The target is a putative snRNP Sm-like protein from Archaea.

Target sequence: MMNANVNFTQERPFDLLNKSIGKQVLVRLKNNLSIRGKITSFDAHMNIVMDGAEELDSSGELKAKLGIILLRGGNIIFVSPT

Starting antibody Fv, numbered sequentially along each chain: VH: QVQLQESGPGLVKPSETLSLTCTVSGFPVGDDYNHWVRQAPGKGLEWLGVISPSGAKSYNTPFTSRLTISVDTSKNQFSLKLSSVTAADTAVYYCARSNQNSNYHWGQGTLVTVSS VL: EIVLTQSPDFQSVTPKEKVTITCRASQSIGIYLHWYQQKPDQSPKLLIKHASTLMSGIPSRFSGSGSGTDFTLTINSLEAEDAATYYCQQDLRSPLTFGQGTKLEIK

Folding the sequences together gives this model.
Amino acid sequence: MMNANVNFTQERPFDLLNKSIGKQVLVRLKNNLSIRGKITSFDAHMNIVMDGAEELDSSGELKAKLGIILLRGGNIIFVSPT
Amino acid sequence: QVQLQESGPGLVKPSETLSLTCTVSGFPVGDDYNHWVRQAPGKGLEWLGVISPSGAKSYNTPFTSRLTISVDTSKNQFSLKLSSVTAADTAVYYCARSNQNSNYHWGQGTLVTVSS
Amino acid sequence: EIVLTQSPDFQSVTPKEKVTITCRASQSIGIYLHWYQQKPDQSPKLLIKHASTLMSGIPSRFSGSGSGTDFTLTINSLEAEDAATYYCQQDLRSPLTFGQGTKLEIK
Repeated sequence: MMNANVNFTQERPFDLLNKSIGKQVLVRLKNNLSIRGKITSFDAHMNIVMDGAEELDSSGELKAKLGIILLRGGNIIFVSPT
Repeated sequence: QVQLQESGPGLVKPSETLSLTCTVSGFPVGDDYNHWVRQAPGKGLEWLGVISPSGAKSYNTPFTSRLTISVDTSKNQFSLKLSSVTAADTAVYYCARSNQNSNYHWGQGTLVTVSS
Repeated sequence: EIVLTQSPDFQSVTPKEKVTITCRASQSIGIYLHWYQQKPDQSPKLLIKHASTLMSGIPSRFSGSGSGTDFTLTINSLEAEDAATYYCQQDLRSPLTFGQGTKLEIK
């Protein structure tokens, strides 16, 4: 019997990022900062270009308006599509 | 094109809540940074707070316990509530909008007097 | 909090002369410094954004320069209508802050 997760998506990690292009995401960095903004592109190393980027503190308060930035993949803990 | 207009009571009693609304036209209120700024008579400009397109908020430190900024996208409005007011809160209150490129548009301002 | 300190607080100037107003930030703000003009009973009017970008409809006698911590607003041939209070403002980091203002009068 196939387990209850027969509907496992074949969604690869990059498929999640591709679906998020043009949409708002939340990115958590290694230094406990969060960046919210619209992903415009990414590469195989998970370096991410964002537009309208905002730096948030740990409580979710706006700390800075960053505009267009490149986030190095090596600094990223997670990316949330919501 | 982008226009902002403040509305609300011009007189508020001490200890009550100051409530203002900014009606925005020419742009969806949820697409930009929506600010409140005030200016006491004869004084400089004081930034109160902002709500961002993502819904993130920031309030100036003296106001963190008394200030609430909110957005109503169905009416294309954003609002200010400042609780427990005193005479020191007497000022002209401005709403302002900015985008990612620091293009600021200001309302004409509304005087709010806090008096017994 | 980034403090913006303007100089001078007040200046009385002869028409057609050059006026210089400075704004110093307590820490680097890159080019995220904006200049406003405010006349009595009016809302602030954005003159210059990002240190040096002149807004549409603003006379070319106005210019801005600087980056980092030291910024300058220049009016190259003062006209009577330029009598106003001028503010610098930063929007790099919250809380957004204004300078204390420079009141400019015409002799």

Every structure and outcome here reflects how a prediction model sees the interface, and none comes from a lab measurement.

## Light-chain position 92

The first mutant swaps L to V at position 92, in the light chain's CDR-L3, and predicted binding is essentially unchanged. The model cannot settle on a placement for the antibody with either side chain, so there are no reliable contacts to compare. The starting sequence remains the working design.

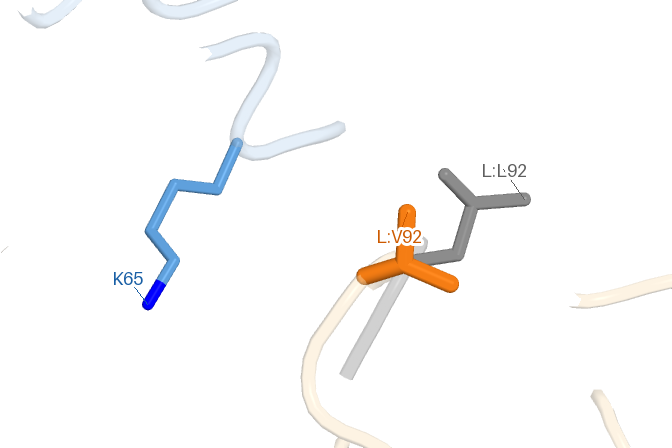
Light-chain L to V at position 92 is shown near target K65, with the old side chain in gray, the new one in orange and the target in blue. Dashes in these pictures mark polar contacts in a single prediction; some don't hold up in repeat predictions, and the text doesn't count them.

## Heavy-chain position 99

Swapping N to W at position 99, in the heavy chain's CDR-H3, is predicted to be deleterious. A small polar amide becomes a bulky aromatic group, but with the binding pose still uncertain, no contact explains the drop.

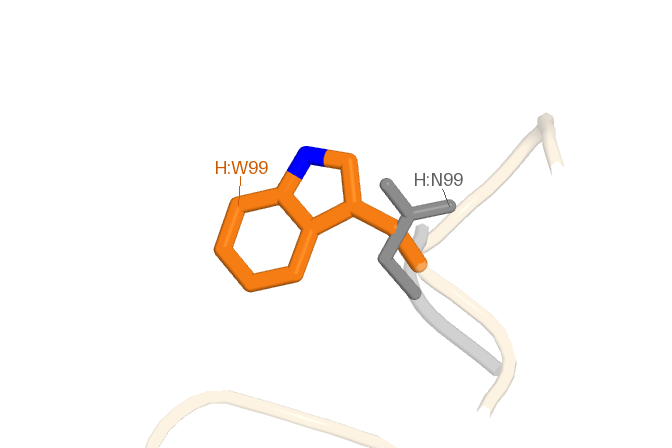
Heavy-chain N to W at position 99 is shown, with no target residue close enough to draw.

## Heavy-chain position 99 again

With N to D at position 99 of the heavy chain, predicted binding is about the same. Aspartate adds a negative charge in a similar shape, and the antibody's placement stays unresolved. The working design keeps N99.

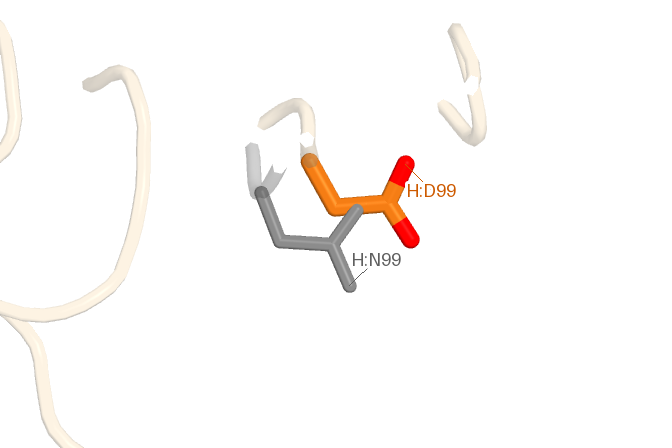
Heavy-chain N to D at position 99 appears without any nearby target residue.

## Heavy-chain position 98

One residue along, the swap is S to D at position 98 of the heavy chain, and predicted binding is improved. Where the serine version had no dependable pose, the model now places the antibody with D98 forming a salt bridge to target K65. Pairing these opposite charges probably helps anchor CDR-H3. The same charge did not help at position 99, so its location seems to matter. D98 joins the working design.

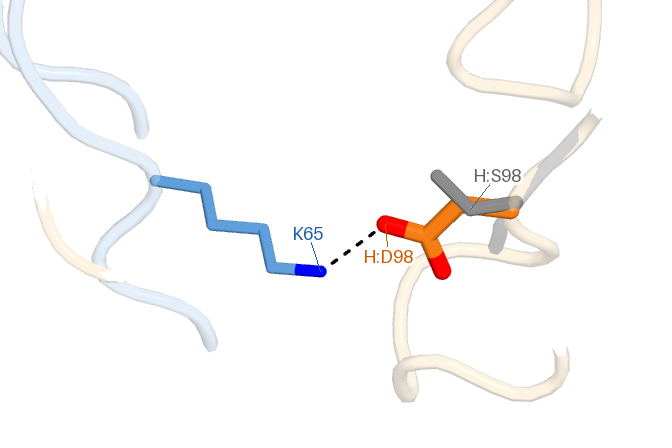
Heavy-chain S to D at position 98 is shown with target K65.

## Heavy-chain position 54

In CDR-H2, the heavy-chain swap S to M at position 54 is predicted to be neutral. Serine rests against target R36 and hydrogen-bonds to target E54. Methionine gives up that bond and lies across target Q24, R36, G37 and E54, while heavy-chain Y33 loses its packing against E54. The wider contact may simply offset those losses, and S54 stays.

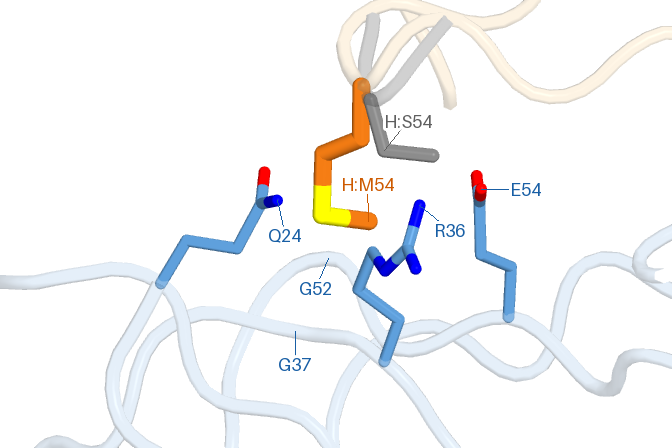
Heavy-chain S to M at position 54 is shown among target Q24, R36, G37, G52 and E54.

## Back to light-chain position 92

This mutant swaps L to Y at position 92 of the light chain, and predicted binding is greatly improved. Leucine only grazes target K63, A64 and K65, and tyrosine just brushes K63 and A64. Elsewhere, heavy-chain S58 gains packing against target E61. These small shifts do not explain so large a gain. Y92 is carried forward alongside heavy-chain D98.

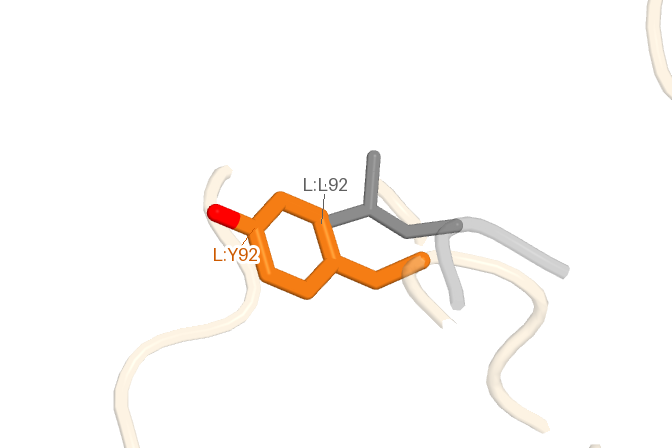
Light-chain L to Y at position 92 is shown, with no target residue near enough to include.

## Heavy-chain position 58

Changing S to T at position 58, in the heavy chain's CDR-H2, is predicted to be strongly deleterious. Serine hydrogen-bonds to target E61 and fits against E61 and L62. Threonine keeps a hydroxyl and adds only a methyl group, yet the model can no longer place the antibody reliably. There may be too little room for a branched side chain, and the swap is dropped.

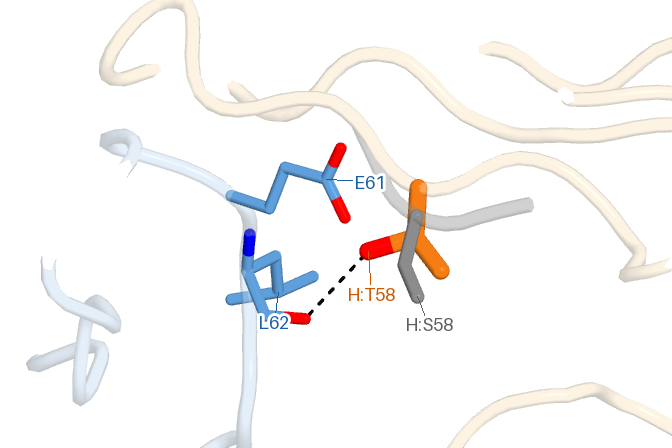
Heavy-chain S to T at position 58 is shown beside target E61 and L62.

## Heavy-chain position 56

After a heavy-chain swap of A to H at position 56, predicted binding is sharply reduced. This CDR-H2 alanine makes glancing contact with target R36, E54, L56, G60 and L62. With histidine, the pose becomes uncertain. A methyl group surrounded by so many neighbors probably occupies a space too tight for a ring. A56 stays.

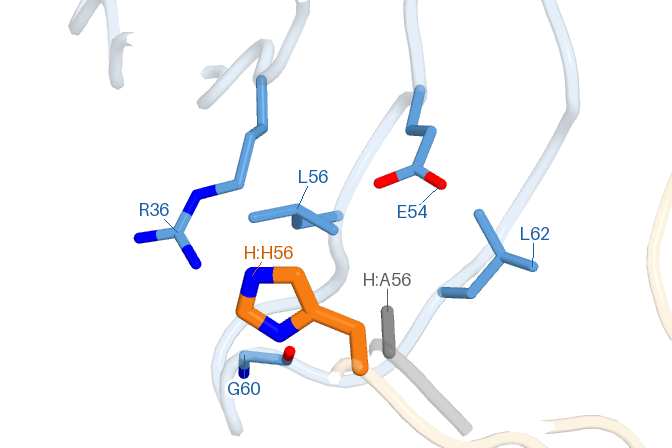
Heavy-chain A to H at position 56 is shown among target R36, E54, L56, G60 and L62.

## Heavy-chain position 102

The next mutant carries S to Y at position 102, in the heavy chain's CDR-H3, and is predicted to be deleterious. Serine hydrogen-bonds to target K65, whereas tyrosine only leans against it. The short hydroxyl side chain seems better placed to meet the lysine, so the working design keeps it.

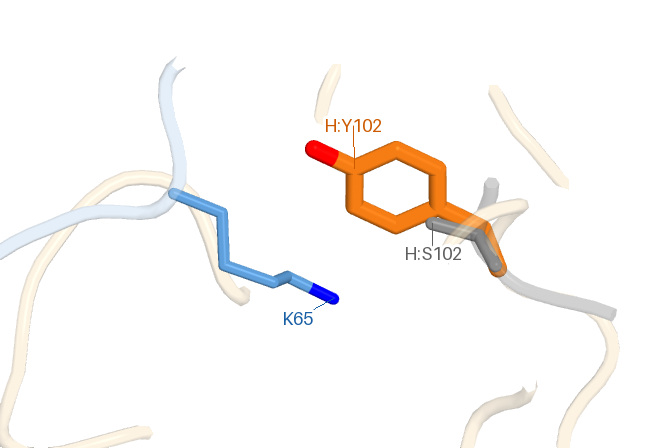
Heavy-chain S to Y at position 102 is shown next to target K65.

## Light-chain position 94

With S to D at position 94, in the light chain's CDR-L3, predicted binding is reduced. Both residues sit against target K63 and share a backbone-to-backbone hydrogen bond with it. Aspartate loses serine's hydrogen bond to the backbone of target L62, and heavy-chain S58 loses its packing against target E61. The new charge finds no salt bridge, so apparently nothing repays those losses. The swap is discarded.

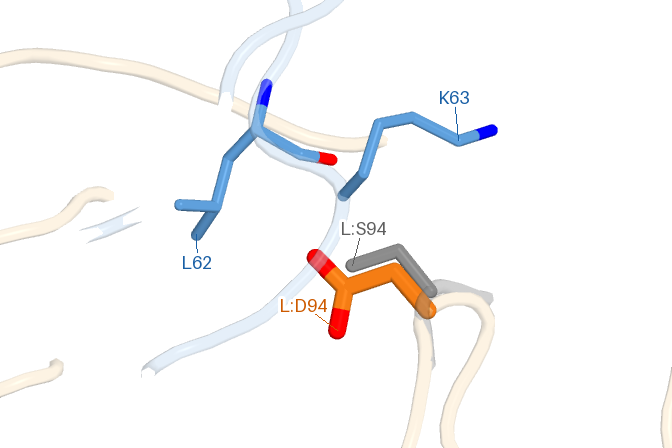
Light-chain S to D at position 94 is shown with target L62 and K63.

## Light-chain position 94 again

Swapping S to F at position 94 of the light chain is predicted to be beneficial. Phenylalanine also gives up the bond to target L62 and keeps the backbone bond with K63, but it spreads across L62, K63 and A64. Heavy-chain A56 now nestles against target L62, and light-chain D91 against target K65, although heavy-chain S58 loses both its hydrogen bond and its packing with target E61.

Unlike aspartate, the ring offers a broad nonpolar surface, which plausibly outweighs the lost polar contacts. F94 enters the working design.

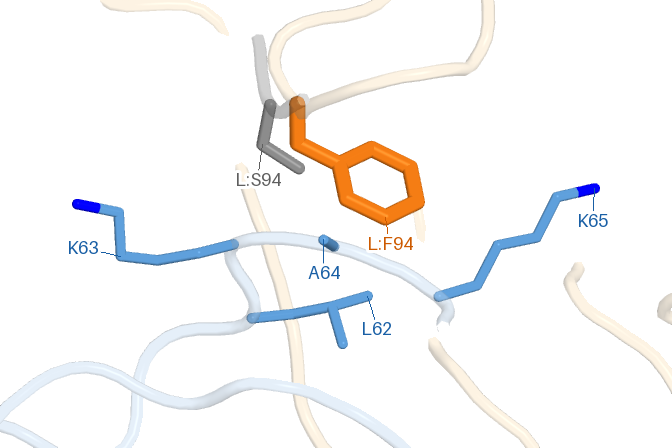
Light-chain S to F at position 94 is shown along target L62, K63, A64 and K65.

## Back to heavy-chain position 98

The heavy-chain swap D to W at position 98 leaves predicted binding greatly reduced. The salt bridge to target K65 gives way to a faint touch. That lysine also loses its hydrogen bond from heavy-chain S102 and its packing with light-chain D91. Tryptophan removes the complementary charge, and its bulk likely disturbs the lysine's other partners. D98 is retained.

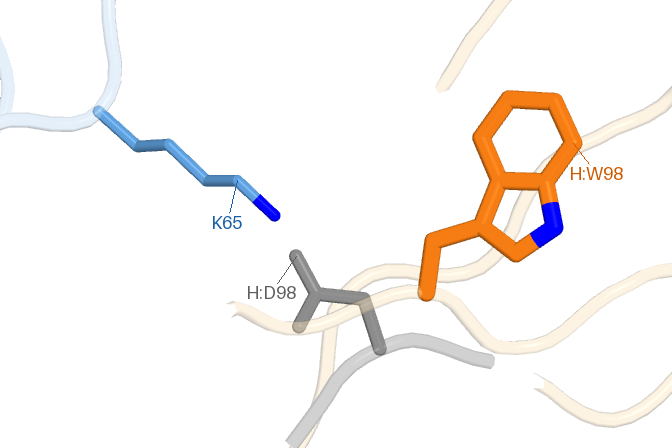
Heavy-chain D to W at position 98 is shown beside target K65.

## Back to heavy-chain position 102

Heavy-chain S to Y at position 102 returns, now with light-chain F94 in place, and predicted binding is again reduced. As before, a hydrogen bond to target K65 becomes a packing contact. This time K65 gains a hydrogen bond from heavy-chain Y104 and contact with light-chain F94, but heavy-chain Y33 and A56 lose their packing against target E54 and L62, respectively. The new contacts apparently fail to compensate, and S102 stays.

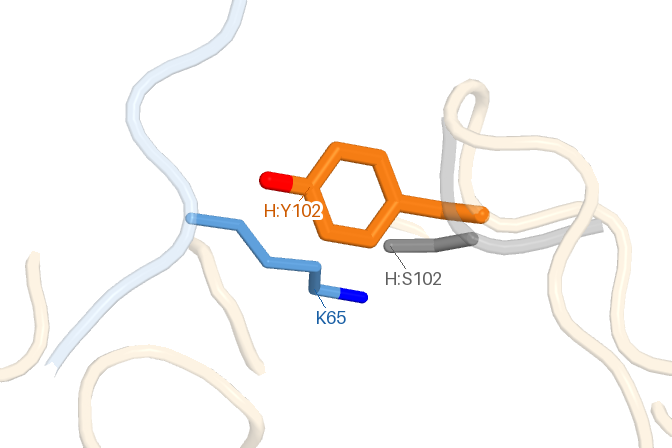
The repeated heavy-chain swap of S to Y at position 102 is shown with target K65.

## Light-chain position 93

In CDR-L3, light-chain R to G at position 93 is predicted to be deleterious. Arginine forms a salt bridge with target E55, while glycine merely skims target K63. Losing the charge pair is the likeliest cause, and glycine may also loosen the loop. The working design keeps R93.

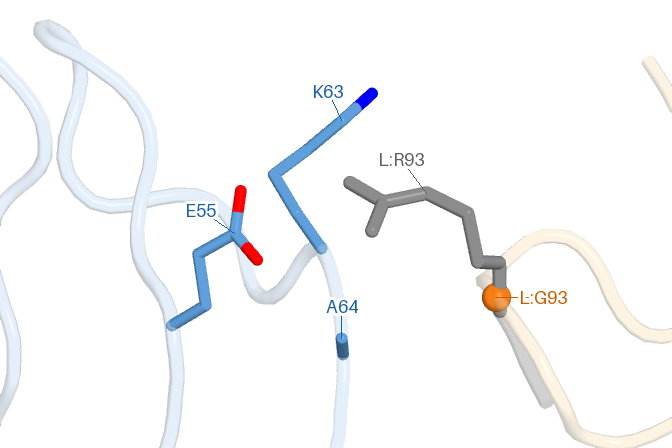
Light-chain R to G at position 93 is shown near target E55, K63 and A64.

## Light-chain position 91

With D to M at position 91 of the light chain, predicted binding is reduced. This CDR-L3 aspartate lies against target K65 and forms a salt bridge with it, whereas methionine makes no consistent target contact. Heavy-chain N99 gains a backbone hydrogen bond to K65, and heavy-chain Y33 loses its packing against target E54. The lysine appears to prefer an acidic partner here too, and D91 stays.

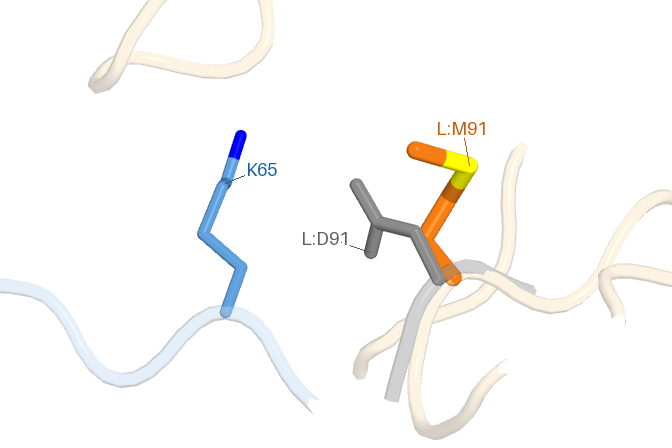
Light-chain D to M at position 91 is shown with target K65.

## The final design and what the target favors

The best design carries heavy-chain S to D at position 98, light-chain L to Y at position 92 and light-chain S to F at position 94. Its predicted binding is greatly improved over the start, and the model is confident about its interface.

Final sequence: VH: QVQLQESGPGLVKPSETLSLTCTVSGFPVGDDYNHWVRQAPGKGLEWLGVISPSGAKSYNTPFTSRLTISVDTSKNQFSLKLSSVTAADTAVYYCARDNQNSNYHWGQGTLVTVSS VL: EIVLTQSPDFQSVTPKEKVTITCRASQSIGIYLHWYQQKPDQSPKLLIKHASTLMSGIPSRFSGSGSGTDFTLTINSLEAEDAATYYCQQDYRFPLTFGQGTKLEIK

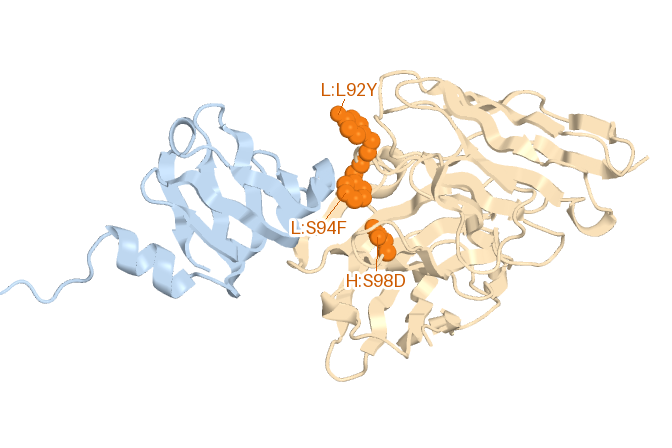
The final complex shows the target in pale blue and the antibody in pale orange, with side chains that differ from the start as orange spheres.

The predictions favor a binder that surrounds target K65 with short acidic and polar side chains: salt bridges from heavy-chain D98 and light-chain D91, and a hydrogen bond from heavy-chain S102. The target's acidic residues have partners too. Positively charged light-chain R93 pairs with target E55, while heavy-chain Y33, S52 and S54 hydrogen-bond to target E54, though position 54 also tolerates methionine.

Along target L62 to A64, the favored design combines packing with backbone hydrogen bonds, from heavy-chain K57 to L62 and from light-chain F94 to K63. Aromatic residues do well at light-chain positions 94 and 92, although only F94 has contacts that suggest why.

The predictions argue for keeping heavy-chain A56 and S58 small where they meet target L62. They also argue against large aromatics at heavy-chain positions 98, 99 and 102, against aspartate at light-chain position 94, and against giving up the salt bridges to target K65 and E55.